# Mutations at the interface of a nanobody and a Streptomyces DUF7848 protein

The target is a DUF7848 domain-containing protein from an unclassified Streptomyces.

Target sequence: MSRALLRYVRHRIAQHPDTDVTYEAECLHCQWKATPSTDGAAVDVECMSHTGRSNHRGFRRICTSFAMVVRDDGQAPVMPGDGEQHSRPREGPTALA

Starting nanobody, numbered sequentially along its chain: ELQLVESGGGLVQAGGSLTVSCAASGFTFRYLRMHWSRQAPGKERELVATISAGGNAEYADTVKGRFTISRDNAKNTLYLQMNSLKPEDTAMYYCARRNLIDLDYFYWGQGTQVTVSG

Folding the sequences together gives this model.
Amino acid sequence: MSRALLRYVRHRIAQHPDTDVTYEAECLHCQWKATPSTDGAAVDVECMSHTGRSNHRGFRRICTSFAMVVRDDGQAPVMPGDGEQHSRPREGPTALA
Amino acid sequence: ELQLVESGGGLVQAGGSLTVSCAASGFTFRYLRMHWSRQAPGKERELVATISAGGNAEYADTVKGRFTISRDNAKNTLYLQMNSLKPEDTAMYYCARRNLIDLDYFYWGQGTQVTVSG
């Protein structure tokens, strides 16, 4: 193996394992909001129903996803309870720093 | 800021039922997979159930068919309905959320004690 290969590992973008892609929508004319969902088509149907009831046609659509950069070696993240716990419970706000 | 507060534990007879709850705050609950784990005295903490943001649930074999995990995203609350309880279900029950920065670590609260007599 060359020295360049030893210092460079391919990376990729993966969806964060404890998240789903979620969809939301807000009417631009009033305070109505669709029910957030992992089914984007369901959110769109709610928007169309809102238009039928209100004649409001404009919406802000929000798609939220979380990602991480992972090494391209295929290793999956460890799940809680797959073995010994990997960390103690964090307590209080300072545990987030 | 980030808080997970378990409640609803207690003493229950074998064969009985109990629901424990977890109130979450300080993060956007609806985006995240949530977990229930438990730790019995002298044993390692083990996964009990997990539920995706979209509501898809998975269970440890030891509780499948008896326990139901659910969530109310409007109330930022996670639930575990436990039926047909056995003495071996006696444990401290913790709700948990994975650390989004260091995937080997989790946050969980103080726990709620479930004791099954019999």

All structures here are computed, and every verdict on binding rests on calculated scores rather than experiment.

## CDR3 and CDR1 against the target's loops and strands

The first design, p.Arg98Leu, ranks worse than the starting nanobody, which remains the baseline. In CDR3, Arg98 lies against target Asp18, forms a salt bridge with it and hydrogen-bonds to the backbone of target Val78. The mutant cannot be placed reliably, plausibly because leucine supplies neither the charge nor the hydrogen-bond donors that link these two target loops.

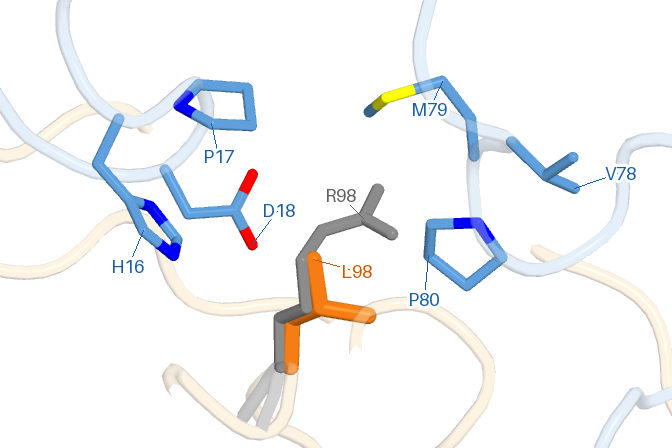
The p.Arg98Leu mutation is overlaid on the baseline pose, with the old side chain gray, the new one orange and target residues, including Asp18 and Val78, blue. Each close-up shows one of several predicted models, with close polar atoms joined by dashes; the text goes by what most predictions agree on, which may be fewer bonds.

In CDR1, p.Tyr31Asn leaves the ranking about the same and is not kept. Tyr31 covers Thr22, Thr64 and Phe66 on the target's strands. In a shifted pose, asparagine still touches Phe66, hydrogen-bonds to Thr22 and pairs its backbone with that of target Asp20, so polar bonds may compensate for the missing ring.

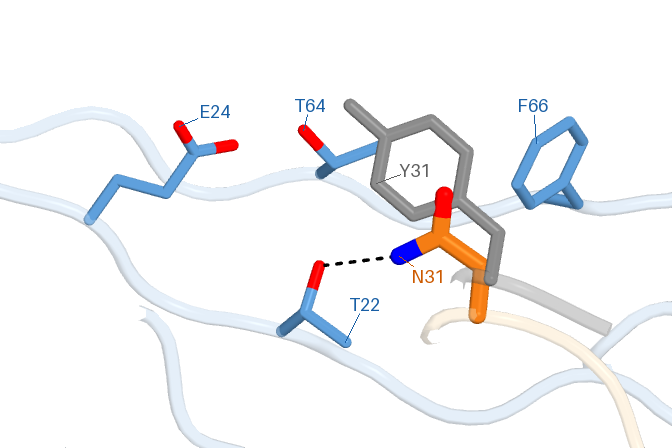
The p.Tyr31Asn site is shown with target Thr22, Glu24, Thr64 and Phe66.

The CDR3 pair p.Leu100Arg + p.Tyr107Phe is a predicted loss. In the baseline, Leu100 rests on target His16 and bonds to it through the backbone, while Tyr107 lies against target Arg90. A charge at position 100 may disturb that packing, but the mutant has no dependable pose and the two effects cannot be separated.

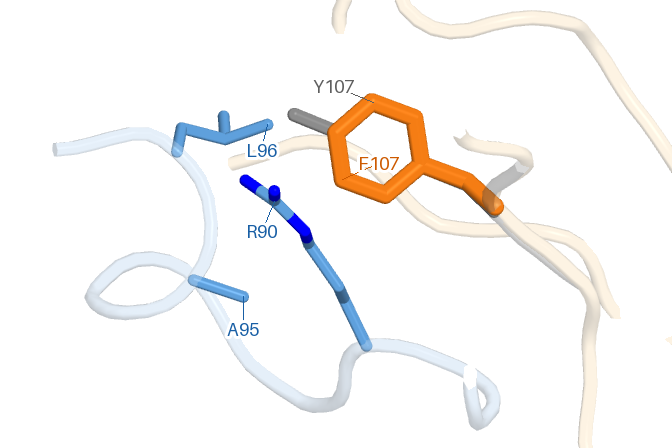
The p.Tyr107Phe mutation is overlaid on the baseline pose near target Arg90, Ala95 and Leu96.

With p.Tyr31Phe, the score is essentially unchanged, and the baseline stands. Phenylalanine keeps the contacts with target Thr22, Thr64 and Phe66, although the pose moves and binder His35 leaves target Pro80. The tyrosine hydroxyl appears dispensable in this background.

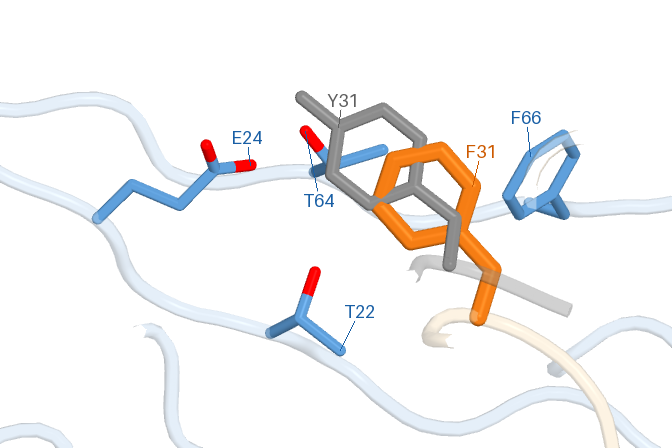
Target Thr22, Glu24, Thr64 and Phe66 are drawn around p.Tyr31Phe.

## CDR3 beside target His16

The p.Asn99Ser design is superior by the score and becomes the baseline. Asn99 has no lasting target contact, whereas Ser99 makes a backbone hydrogen bond to target His16, and binder Leu100 loses its own. As the pose shifts, binder Arg98 also reaches His16, and framework Trp108 meets target Pro80. The smaller side chain may let CDR3 settle more closely.

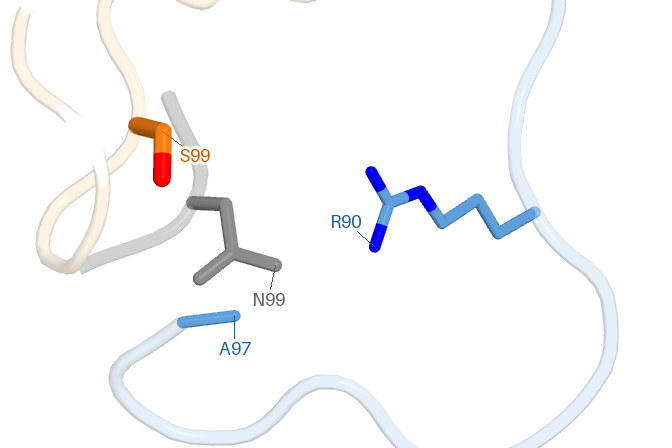
The p.Asn99Ser site appears with target Arg90 and Ala97.

Combining p.Ser99Thr + p.Leu103Tyr gives a large predicted loss. In the baseline, Ser99 bonds to target His16, and Leu103 fits against target His16, Pro17 and Met68. No trustworthy pose emerges for the mutant. Both replacements add bulk, so crowding is plausible, though either could be responsible.

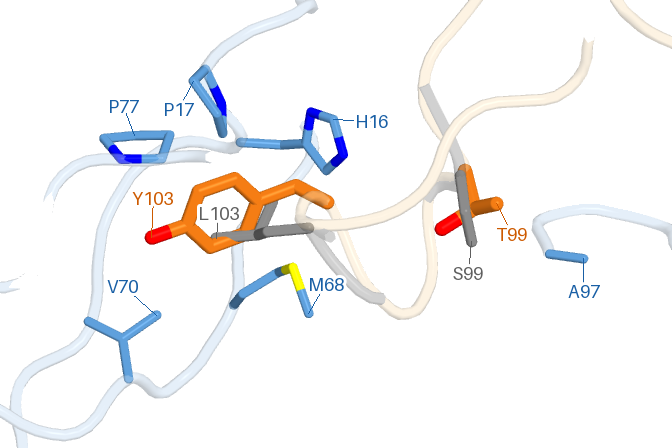
The p.Ser99Thr + p.Leu103Tyr pair is overlaid on the baseline pose beside target His16, Pro17, Met68 and Val70.

## CDR1, CDR2 and the second half of CDR3

The CDR1 mutation p.Arg30Tyr ranks better and joins Ser99 in the baseline. Arg30 forms a salt bridge with target Glu24 and touches target Pro36. Tyrosine hydrogen-bonds to Glu24 and lies against both residues. A rigid ring with a polar tip seems to suit this patch better than a flexible, charged chain.

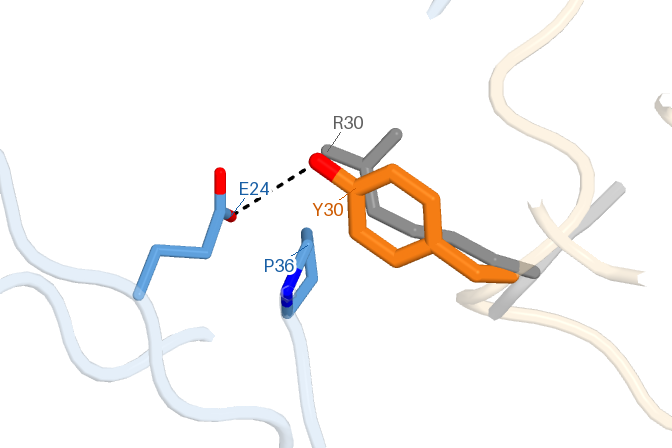
Target Glu24 and Pro36 are shown beside p.Arg30Tyr.

Next, p.Tyr31Leu + p.Gly54Gln is inferior by the score. Leucine still covers target Thr22, Thr64 and Phe66, but lacks the hydrogen bond that Tyr31 now makes to target Glu24. In CDR2, Gly54 only grazes target Asp20 and Thr38, whereas glutamine rests on Thr38. Binder Ala53 loses its contacts with Asp20, and framework Arg45 leaves target Gly81. These losses may outweigh the added packing.

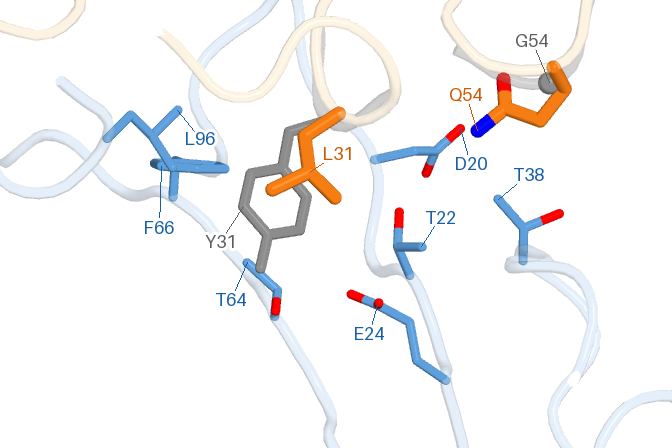
The p.Tyr31Leu + p.Gly54Gln sites appear with target Asp20, Thr22, Glu24, Thr38, Thr64 and Phe66.

The p.Ile101Phe + p.Tyr105Met design ranks about level with the baseline and is set aside. Either residue at position 101 merely brushes target Met68. Tyr105 bonds to the backbone of target Arg88 and leans on target Arg90, while methionine only skims target Ser87. Those tyrosine contacts may matter little, unless the mutations offset each other.

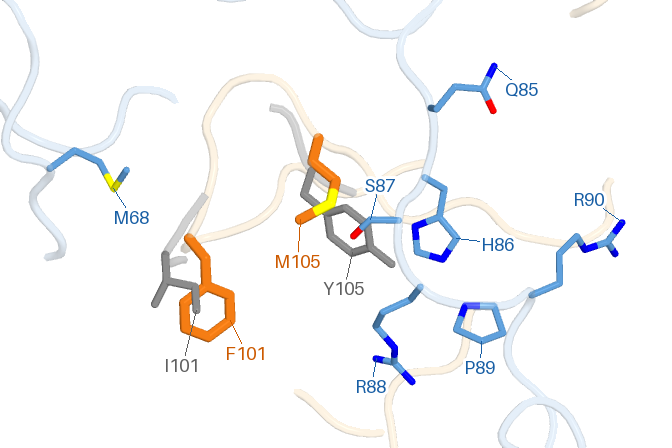
Target Met68, Ser87, Arg88 and Arg90 are drawn with p.Ile101Phe + p.Tyr105Met.

On its own, p.Tyr105Gln makes no appreciable difference and is not adopted. Glutamine lies against target Arg88 in place of both tyrosine contacts, and binder Ala53 loses its backbone bond to target Asp20. Position 105 thus appears tolerant of quite different chemistry.

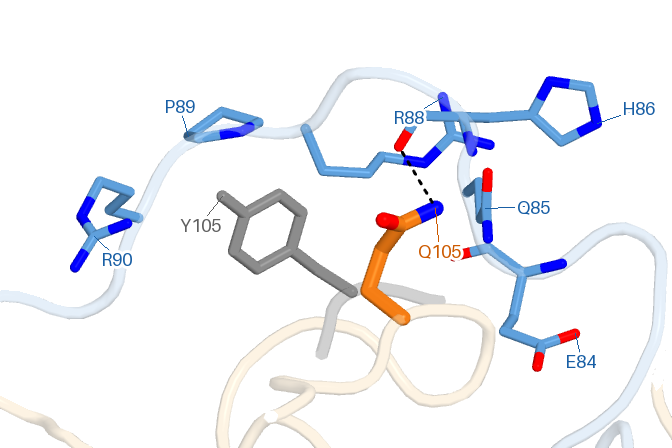
The p.Tyr105Gln site is shown with target Arg88, Pro89 and Arg90.

## The flanks of CDR1 and CDR3

At the start of CDR1, p.Phe27Leu is expected to hurt. Neither side chain steadily touches the target. Binder Tyr31 gains a backbone bond with target Asp20 and binder Ile101 reaches target Leu96, while framework Arg45 leaves target Gly81. The contacts offer no clear explanation, though phenylalanine may support the loop from within.

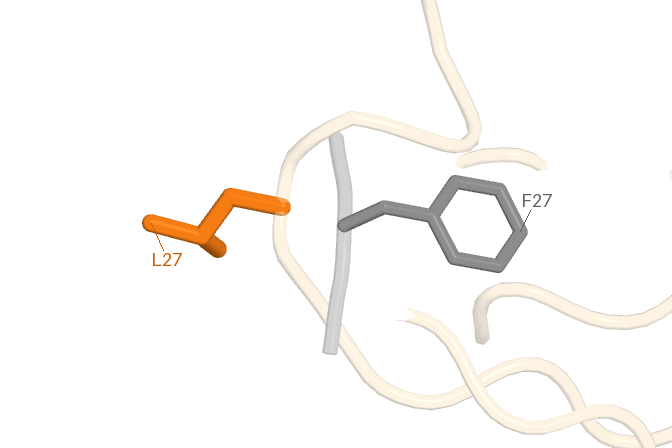
The p.Phe27Leu site is shown with the baseline overlaid on the new pose and no target residue near enough to draw.

For p.Tyr31Phe + p.Phe106Tyr, the prediction is a loss. Phe31 preserves the strand packing but cannot hydrogen-bond to target Glu24. Phe106 lies across target Val78, Met79 and Pro80, whereas Tyr106 meets target Pro89 in a shifted pose, and framework Ser37 and Trp108 both lose contact with Pro80. The added hydroxyl may suit this nonpolar patch poorly, but Phe31, neutral earlier, could also contribute in this background.

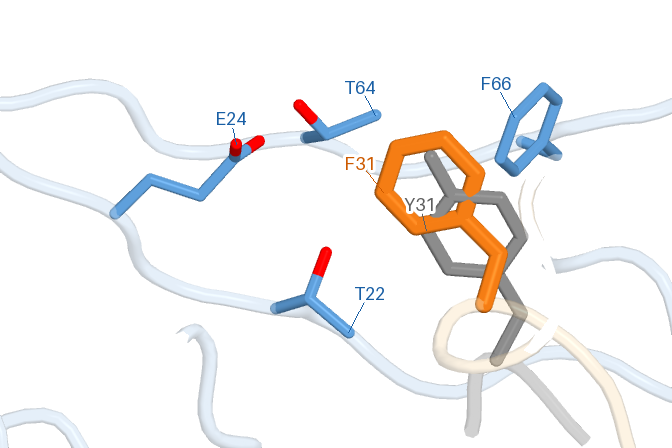
The p.Tyr31Phe mutation appears beside target Thr22, Glu24, Thr64 and Phe66.

At the base of CDR3, p.Arg97His ranks worse. Neither residue holds a target contact, yet the pose changes. Binder Ser37, Arg45 and Asp104 lose contacts with target Pro80, Gly81 and Val78, respectively, while binder Tyr31 gains a backbone bond with target Asp20. Arginine may act indirectly by shaping CDR3.

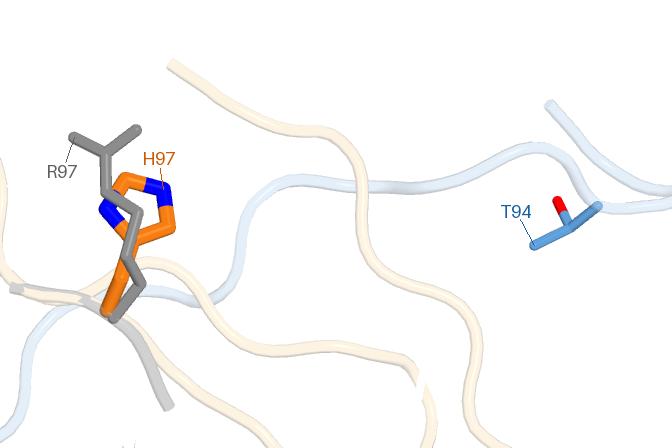
Target Thr94 is drawn near p.Arg97His.

The p.His35Val + p.Tyr107Gln design is far inferior by the score. Valine keeps His35's packing against target Pro80 but loses its hydrogen bond to target Asp18, which gains a salt bridge with binder Arg33. Tyr107 lies on target Pro89 and Arg90 and bonds to the latter's backbone, whereas glutamine scarcely reaches Pro89. Binder Ser37, Ala53 and Asp104 also lose contacts. Weakening two patches at once may explain the size of the drop.

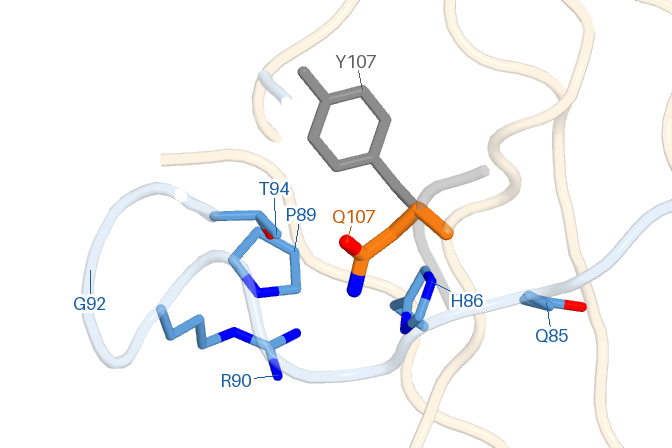
The p.Tyr107Gln site is shown with target Pro89, Arg90 and Gly92.

The single mutation p.His35Leu is a predicted loss. Leucine cannot hydrogen-bond to target Asp18 and hardly meets target Pro80. In the altered pose, framework Ser37, Arg45 and Leu47 lose their contacts with target Pro80 or Gly81. New links from binder Arg33 to target Pro17 and Asp18, and from Arg45 to target Glu91, apparently cannot replace a histidine spanning two target loops.

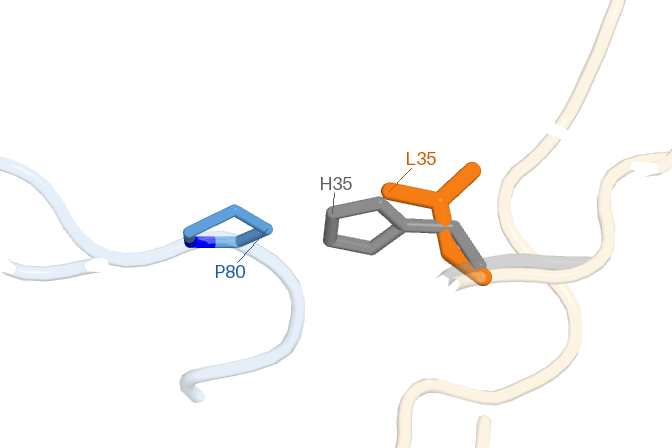
Target Pro80 is shown beside p.His35Leu, with the baseline overlaid on the new pose.

Back at position 27, p.Phe27Tyr ranks worse. Neither ring engages the target steadily. As with Leu27, binder Tyr31 gains the backbone bond to target Asp20, and framework Arg45 leaves target Gly81. Since both a smaller and a more polar replacement fare poorly, phenylalanine may fit a specific space within the nanobody.

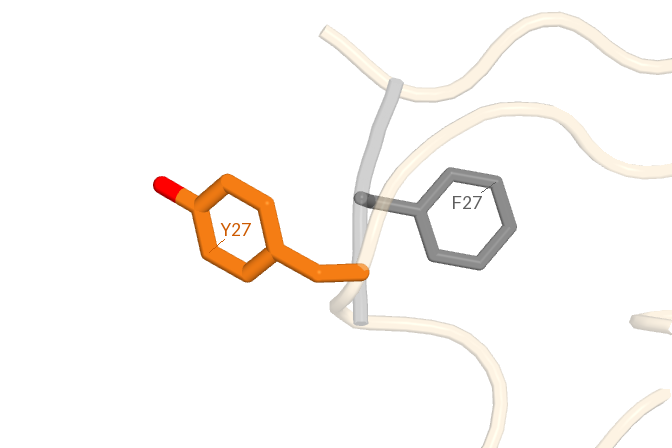
The p.Phe27Tyr site appears with the baseline overlaid on the new pose and no target residue in drawing range.

## Along CDR3 and beside target Thr19

The mutation p.Leu100Asn is expected to hurt severely. In this baseline, Leu100 nestles among target His16, Phe66 and Leu96, and the asparagine design cannot be positioned with confidence. The largely hydrophobic site probably disfavors a polar amide, a reading consistent with the earlier pair containing Arg100.

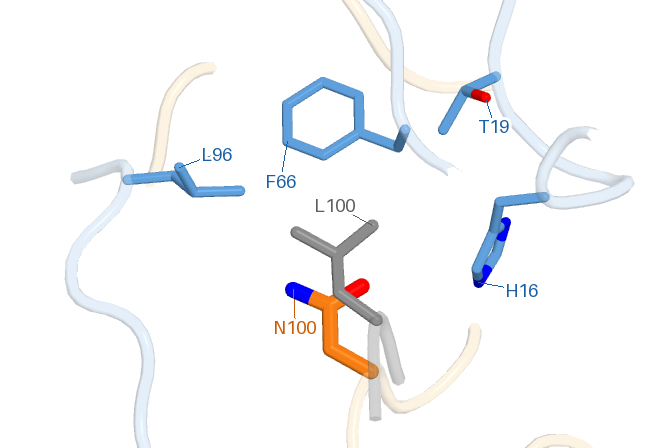
The p.Leu100Asn mutation is overlaid on the baseline pose among target His16, Thr19, Phe66 and Leu96.

With p.Arg97Ser, the design is inferior by the score. Serine, like arginine, makes no persistent target contact. The pose shifts and binder Tyr31 gains the backbone bond to target Asp20, which does not explain the loss. Together with the histidine result, this suggests a structural role for Arg97.

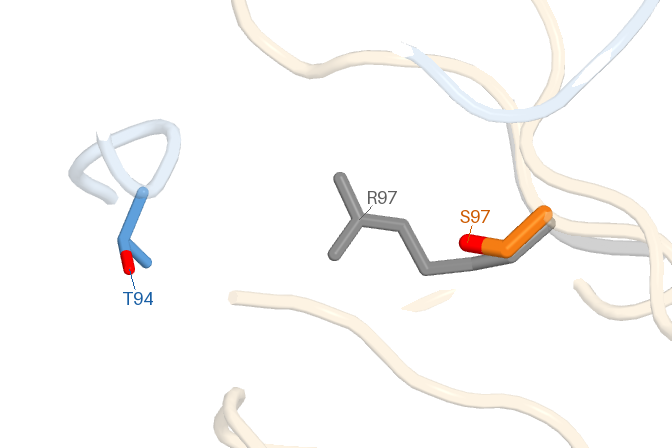
The p.Arg97Ser site is shown with target Thr94.

The pair p.Leu32Phe + p.Tyr105Phe is a predicted gain, and both mutations are kept. In CDR1, Leu32 only brushes target Asp18 and Thr19, whereas phenylalanine rests against Thr19. Phe105 exchanges the tyrosine's contacts with target Arg88 and Arg90 for packing on target Glu91 and Gly92, and binder Tyr107 gains a hydrogen bond to the backbone of target Pro93. Closer packing at either site could account for the gain.

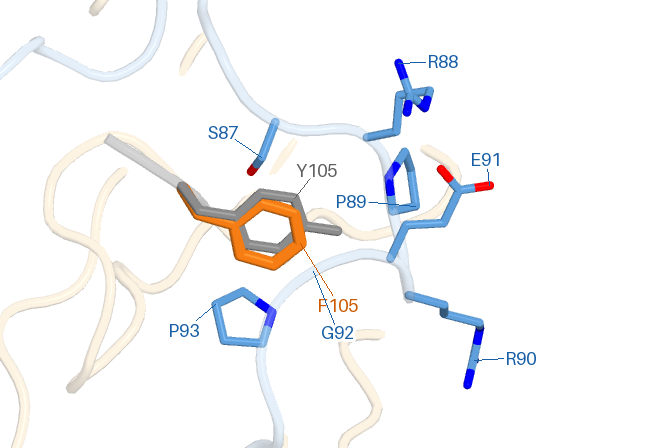
Target Arg88, Arg90, Glu91, Gly92 and Pro93 are drawn around p.Tyr105Phe.

## The interface as a whole

The best design carries p.Arg30Tyr + p.Leu32Phe + p.Asn99Ser + p.Tyr105Phe. It ranks far better than the start, and its interface is predicted with moderate confidence.

Final sequence: ELQLVESGGGLVQAGGSLTVSCAASGFTFYYFRMHWSRQAPGKERELVATISAGGNAEYADTVKGRFTISRDNAKNTLYLQMNSLKPEDTAMYYCARRSLIDLDFFYWGQGTQVTVSG

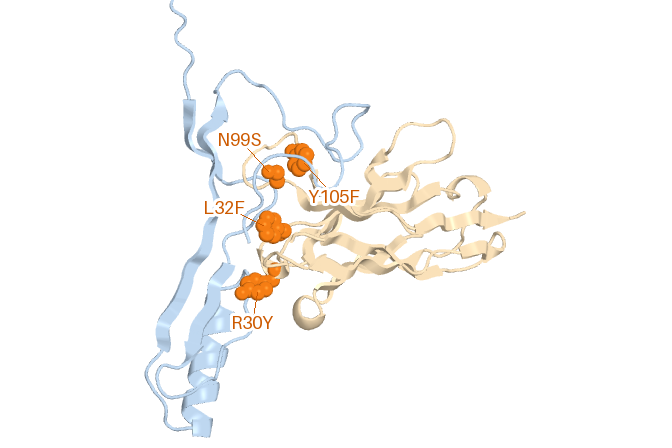
The final complex is shown with the target pale blue, the binder pale orange and side chains that differ from the start as orange spheres.

The predictions favor a binder that joins the target's His16–Asp18 segment to its Val78–Pro80 segment. Binder Arg98 supplies a positive charge and His35 a hydrogen bond for target Asp18, and every design placing an aliphatic residue at either position ranks worse. Nearby, the favored residues are a small serine at binder position 99 and a hydrophobic leucine at 100, where a polar side chain is best avoided. Binder Leu103, Phe106 and Tyr107 also appear worth keeping, although that evidence comes only from paired mutations.

Against the target's strands, the predictions prefer tyrosine to arginine at binder position 30, where it offers both packing and a hydrogen bond. Position 31 accepts asparagine or phenylalanine in the starting background, but nothing tried improves on tyrosine. Phenylalanines at binder positions 32 and 105 are favored as a pair, with 105 otherwise fairly tolerant. Finally, the predictions favor leaving binder Phe27 and Arg97 alone: neither makes a steady target contact, yet every replacement tried is expected to hurt.